A minibinder against methylglyoxal synthase

We start with a 63-residue minibinder that lays two helices against methylglyoxal synthase from Pseudomonadota. Every structure and outcome here is a computed prediction, and none has been tested by experiment.

The target sequence: MDVRMALVAHDAAKATMLSLASEYMDVLRTCRVCATRTTGKLLSERLALDVECLHSGPRGGDIQIAARIAGGLIDALIFLRDPLAAHPHQADVSALLRLSDLANVVCATNEATARVVLDALRCARTAGA

The starting binder: GPRERRLAILRLFASMVPNATARTIAERAQSGDGELPEELSDTLGMFARVRREVSADIARVLQ

Computed backbone of the complex, before any changes:
């Protein structure tokens, strides 16, 4: 069963997301990946990763992800942002993360946690028959 | 229990849609990013559909 994963990276965190995805291509290729538009375009163009590109954040990409989380259609969310930057949509970000917590979705909001999640998925793949 | 958890999830998600709609309109008006009117209409249409769907889901849970 393929893990259904949502990827979001704001602004400068896109470089971190690209580096992380490049390192874990073996895992991500086994996942059904969706992403907000600019994150998804970056990953598909730079890495040839098969990514379902949703709308951009201002055009409802976060609502599309939230709808999937609320419908039980997302197993893991990796959401990276620059902690030093003020974001005009901070309330929307907070609500999405609260929804993920309530729905008990695997959630990483920083690179260290994302690596733990991706390592666990990699390990589960190699342990399975 | 599971009913209360499902309802809490649906109510939280439902609360996000009006706020996202208002922020999308406000940000689009300020940015002038050149997005075509049909793209804005498509986004708002998607929000309206999602709002109707989650309202129906909540009603079903409450029955």
């Amino acid at each position: 069963m393929d893990v259904r994963m949502a990827l979001v990276a704001h602004d400068a965190a896109k470089a971190t997301m690209l580096s992380l995805a490049s390192e874990y291509m073996d895992v991500l290729r086994t996942c059904r990946v969706c992403a907000t538009r600019t994150t998804g375009k970056l990953l598909s163009e730079r890495l040839a990763l098969d990514v379902e590109c949703l709308h951009s954040g201002p055009r409802g990409g976060d609502i599309q992800i939230a709808a999937r989380i609320a419908g039980g259609l997302i197993d893991a969310l990796i959401f990276l942002r620059d902690p030093l930057a003020a974001h005009p949509h901070q309330a929307d970000v907070s609500a999405l993360l609260r929804l993920s917590d309530l729905a008990n979705v695997v959630c990483a909001t920083n690179e260290a946690t994302a690596r733990v999640v991706l390592d666990a998925l990699r390990c589960a793949r190699t342990a399975g028959a | 229990g599971p009913r209360e958890r499902r309802l809490a999830i649906l109510r939280l998600f439902a609360s996000m849609v009006p706020n996202a709609t208002a922020r999308t309109i406000a940000e689009r008006a300020q940015s002038g990013d050149g997005e075509l009117p049909e793209e804005l209409s498509d986004t708002l249409g998607m929000f309206a559909r999602v709002r109707r769907e989650v309202s129906a889901d909540i009603a079903r849970v409450l029955q």

On the binder's first helix, Ile9, Leu12, Phe13 and Met16 cover a largely nonpolar patch of the target that includes Ile63, Ala66, Ala67, Ala70, Leu96, Leu99 and Leu102. Further along, binder Arg23 forms a salt bridge with target Asp92. The second helix brings binder Thr43, Met46 and Phe47 to the target's loop at Arg59 and Gly60 and the helix that follows it. All substitutions are in the binder, and each round is made on the running best and compared with it.

Round one is R23F + M46V. Besides its salt bridge, Arg23 leans on target His89, while Met46 lies against target Gly60 and Gln64. The pair is predicted to diminish binding greatly, and the variant cannot be placed reliably on the target. Losing a charge pair or shortening a long, flexible side chain could each be responsible.

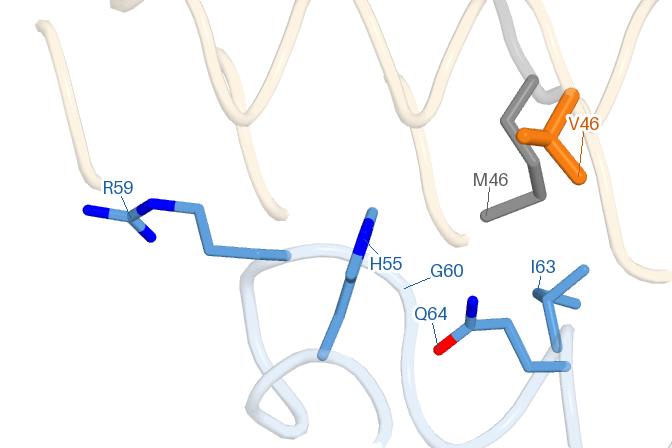
M46V, overlaid on the earlier design's pose, near target His55, Arg59, Gly60, Ile63 and Gln64, with the old side chain gray, the new one orange and target residues blue. Only one of the repeated predictions is pictured each time, with dashes for its possible hydrogen bonds; the text goes by what most predictions agree on, which may be fewer bonds.

Round two tries L12Y + E35N. Leu12 rests on target Arg98 and Leu99, and Glu35 has no lasting contact with the target. The prediction is diminished binding. Tyr12 reaches further, adding target Ala95 and Leu102, but binder Met16 loses target Leu96. The larger ring may gain its contacts at a neighbor's expense.

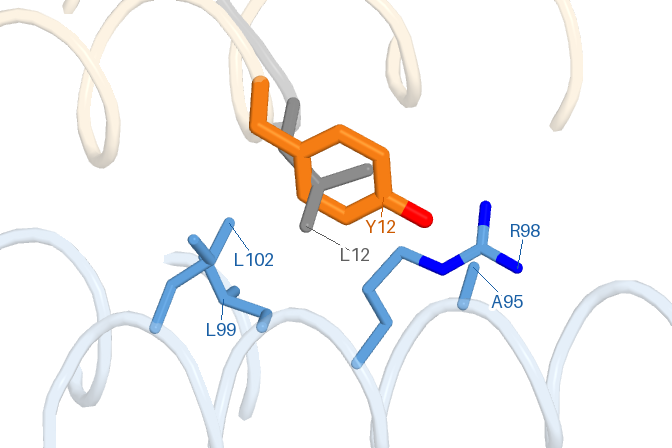
L12Y with target Ala95, Arg98, Leu99 and Leu102.

Next comes A8M + I25A, both on the first helix. Ala8 touches target Leu102, and Ile25 stays clear of the target. This is predicted to boost binding greatly, and it becomes the running best. Met8 still meets Leu102, and Ala25 remains out of contact. Elsewhere, binder Glu27 trades a hydrogen bond to target His89 for a salt bridge with target Arg59, and binder Leu40 settles against that same arginine. A better fit around Arg59 may explain the gain, though we cannot assign it to either substitution.

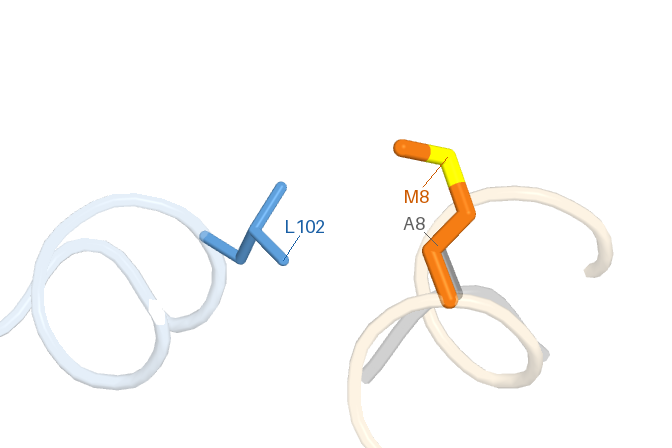
A8M beside target Leu102.

Round four combines L12Y + L40V + F47L. Leu12 sits on target Arg98 and Leu99, Leu40 on Arg59, and Phe47 on Gly60 and Ile63. Together they are predicted to diminish binding sharply. Tyr12 again spreads out, now with a hydrogen bond to Arg98, but Val40 only grazes Arg59 and Leu47 loses Gly60. The smaller side chains probably leave the target's loop poorly covered.

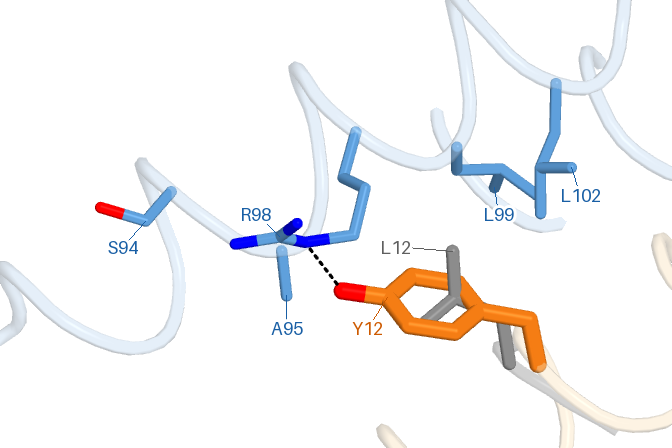
L12Y among target Ser94, Ala95, Arg98, Leu99 and Leu102.

In round five we have F13Y + E39A. Phe13 nestles among target Ile63, Ala66, Ala67, Ala70 and Leu99, and Glu39 lies along target Arg59 and forms a salt bridge with it. A large drop in binding is predicted, with no dependable placement of the binder. Burying a hydroxyl among nonpolar groups could be costly, as could giving up the salt bridge.

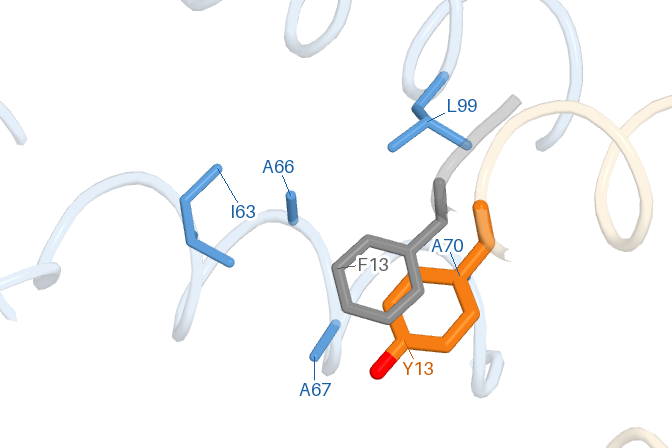
F13Y with target Ile63, Ala66, Ala67, Ala70 and Leu99.

Round six is I9E + F13I + F47I. Ile9 contacts target Ala70, Leu99, Leu102 and Ala103, Phe13 fills the adjoining patch, and Phe47 covers Gly60 and Ile63. The set is predicted to diminish binding heavily, and how the variant would sit is uncertain. It puts a charge on a greasy surface and removes two broad rings, any of which might hurt.

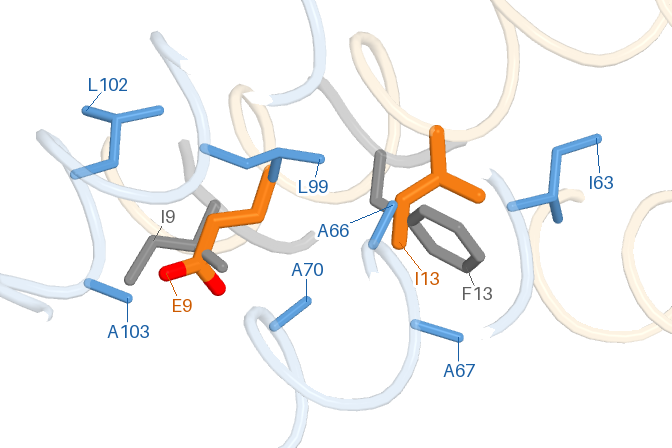
F13I and I9E with target Ile63, Ala66, Ala67, Ala70, Leu99, Leu102 and Ala103.

Round seven brings P18D + T43I. Pro18 makes no regular contact with the target, while Thr43 touches target Arg59 and hydrogen-bonds to its backbone. The pair is predicted to boost binding, so both join the running best. Ile43 keeps the contact without the hydrogen bond, Asp18 stays out of the interface, and binder Val17 takes over from Met16 against target Ile63. Isoleucine may suit the hydrocarbon stretch of the arginine's side chain, and removing a proline may relax the first helix.

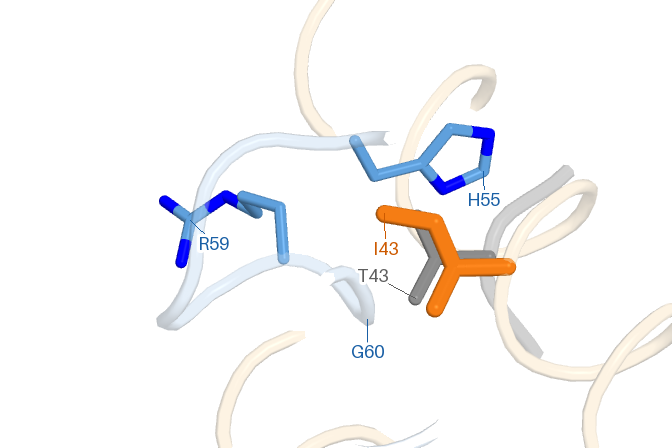
T43I near target His55, Arg59 and Gly60.

For round eight, take M8L + M46Q. Met8 lies on target Leu102, and Met46 on target Gly60. These are predicted to diminish binding substantially. Leu8 only skims Leu102, Gln46 leaves Gly60 and just brushes target His55, and binder Arg23 loses target His89. Neither replacement seems to fit as closely as the methionine did.

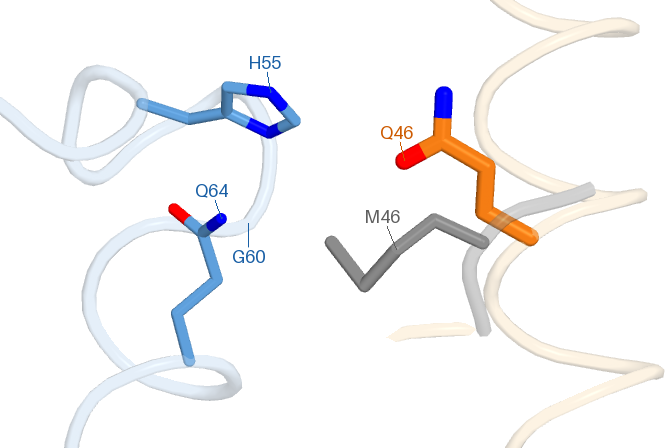
M46Q with target His55, Gly60 and Gln64.

Round nine is R23W + E27Y + E39M. Arg23 touches target His89 and pairs with Asp92, Glu27 pairs with target Arg59, and Glu39 is at this point only just in reach of that arginine. Predicted binding is greatly diminished. Trp23 keeps His89 and Met39 lies along Arg59, but Tyr27 finds no partner and both salt bridges are gone. Binder Met8 and Val17 also lose their hold on the target. Nonpolar bulk appears to be a poor exchange for matched charges here.

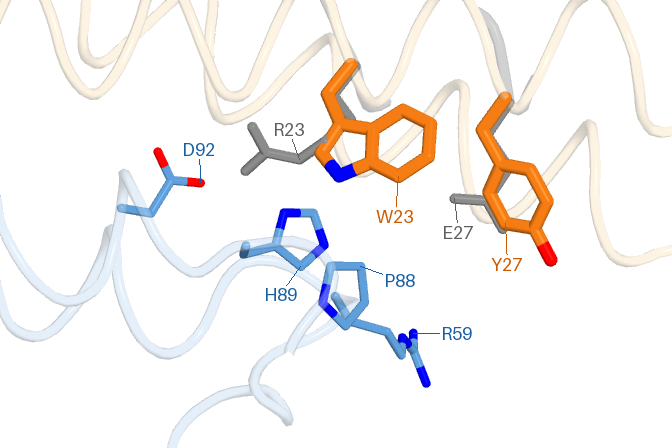
R23W and E27Y with target Arg59, Pro88, His89 and Asp92.

Round ten changes the second helix with L36M + M46L + F47Y. Leu36 grazes target Arg59, Met46 rests on Gly60, and Phe47 on Gly60 and Ile63. The combination is predicted to diminish binding. Tyr47 keeps the ring's contacts, and binder Arg5 gains a hydrogen bond to the backbone of target Leu102. However, Met36 drifts out of contact, and Leu46 only brushes target His55, Gly60 and Gln64. Looser packing along this helix is a plausible cause.

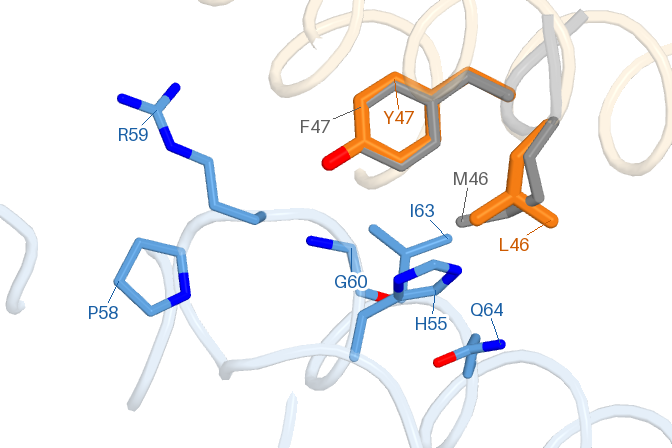
F47Y and M46L with target His55, Pro58, Arg59, Gly60, Ile63 and Gln64.

Round eleven tries A26E + L36D. Ala26 has no persistent target contact, and Leu36 has its faint one with target Arg59. Here the prediction is diminished binding. Neither new acid engages the target, so placing aspartate near Arg59 yields no salt bridge. The contacts explain little of this loss.

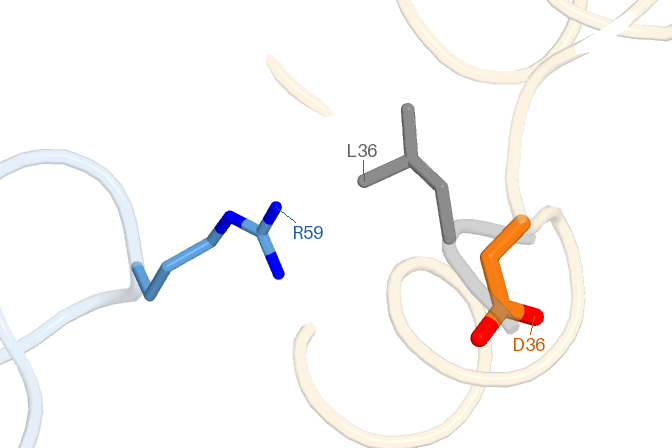
L36D and target Arg59.

Round twelve pairs V17S + F47Y. Val17 touches target Ile63, as does Phe47, which also covers Gly60. This is predicted to diminish binding severely, and no trustworthy arrangement of the complex emerges. Since Tyr47 held its contacts in round ten, we might suspect the small, polar serine beside Ile63, although it is not tested alone.

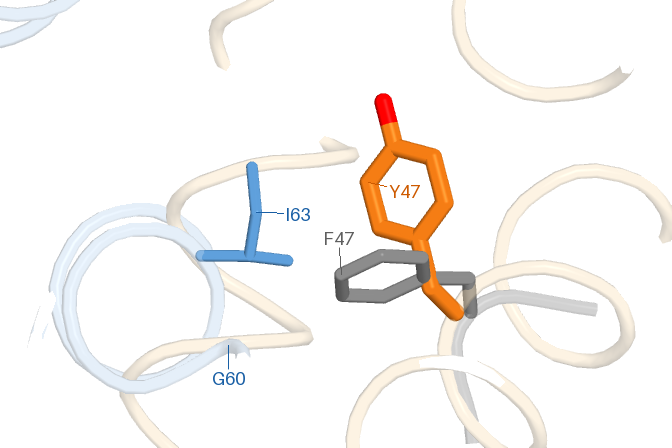
F47Y, overlaid on the earlier design's pose, with target Gly60 and Ile63.

Round thirteen is P2A + M8A + V50Y. Met8 touches target Leu102, while Pro2 and Val50 sit outside the interface. The trio is predicted to boost binding and is carried forward as the running best. Ala2 stays out of contact, and the restored Ala8 still reaches Leu102, so a long side chain is not needed for that contact. Tyr50 now extends to target Ile63, Gln64 and Ala67, and binder Met46 gains target His55. In exchange, binder Phe13 and Val17 release Ile63, and Arg23 leaves His89. The tyrosine, covering surface that valine could not reach, is the likeliest contributor, but it does not come alone.

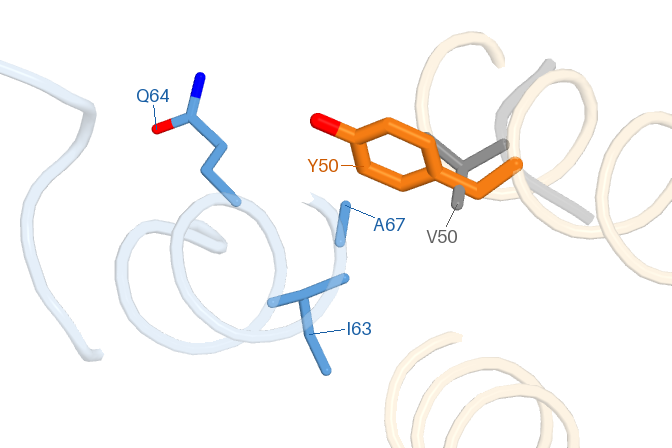
V50Y with target Ile63, Gln64 and Ala67.

In round fourteen we see E39L + F47Y. Glu39 again lies against target Arg59 in a salt bridge, and Phe47 covers Gly60 and Ile63. Predicted binding is essentially unchanged, and the running best stands. Leu39 hardly reaches Arg59, Tyr47 preserves the ring's contacts, and binder Met46 regains Gly60. Unless the effects cancel, this design tolerates both the added hydroxyl and the loss of that salt bridge.

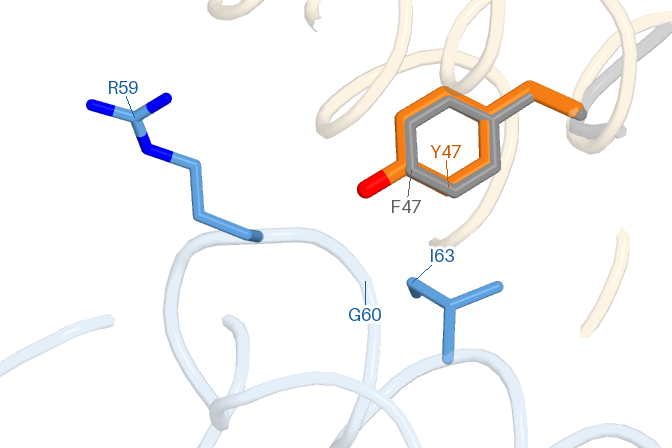
F47Y near target Arg59, Gly60 and Ile63.

Round fifteen is F13L + F47Y. Phe13 now spans target Ala66, Ala67 and Ala70, with Phe47 still on Gly60 and Ile63. The pair is predicted to diminish binding greatly. Leu13 falls short of Ala70, and Tyr47 slips off Ile63. Because the previous round tolerated Tyr47 in the same running best, suspicion falls on the leucine, which is probably too small for the hollow these alanines leave.

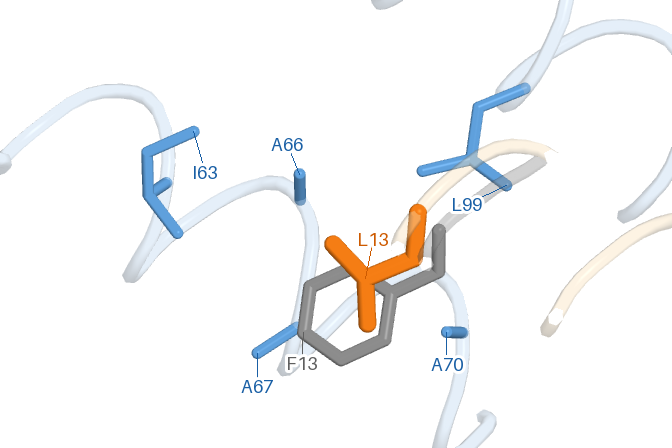
F13L with target Ile63, Ala66, Ala67, Ala70 and Leu99.

Round sixteen tries A8L + R23E + E27K. Ala8 touches target Leu102, while Arg23 and Glu27 form salt bridges with target Asp92 and Arg59, respectively. These substitutions are predicted to diminish binding. Leu8 keeps its contact, but Glu23 now sits near the like charge of Asp92, and Lys27 merely brushes target Pro58. The reversed charges probably account for the loss.

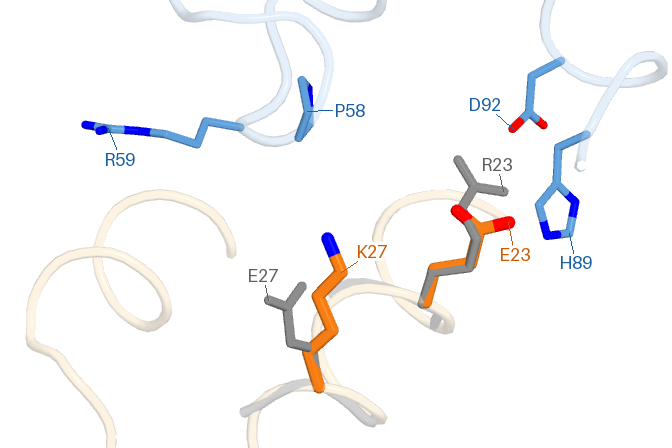
R23E and E27K with target Pro58, Arg59, His89 and Asp92.

The best design overall is the one from round thirteen. It differs from the start by P2A + P18D + I25A + T43I + V50Y, has a confidently modelled interface, and is predicted to bind far better.

Its sequence: GARERRLAILRLFASMVDNATARTAAERAQSGDGELPEELSDILGMFARYRREVSADIARVLQ

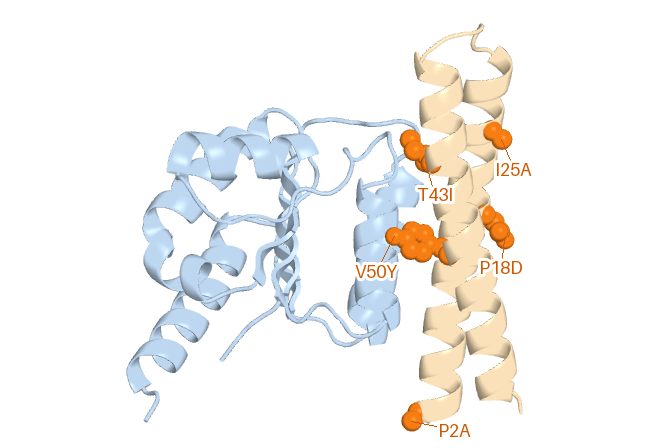
The whole final complex, with the target pale blue, the binder pale orange and the side chains that differ from the start as orange spheres.

So what does this target want from a binder? Bearing in mind that substitutions always came in groups, the predictions favor a nonpolar core on the first helix: Ile9 against target Ala70, Leu99, Leu102 and Ala103, Leu12 against Arg98 and Leu99, Phe13 over the alanines, and Met16 against Ala66, Ala95 and Leu96. Alanine suffices at binder position 8.

On the second helix, they favor Leu40 and Ile43 along target Arg59, a flexible Met46 near His55 and Gln64, an aromatic ring at 47 over Gly60 and Ile63, and Tyr50 reaching Ile63, Gln64 and Ala67. They also favor matched charges, with binder Arg23 facing target Asp92 and binder Glu27 facing target Arg59, while Glu39 looks more negotiable.

The predictions argue against removing or reversing those charges at binder positions 23 and 27, putting a charge at 9 or serine at 17, enlarging Leu12 to tyrosine, shrinking Leu40 or Phe47, and replacing Phe13 or Met46 with any of the side chains tried.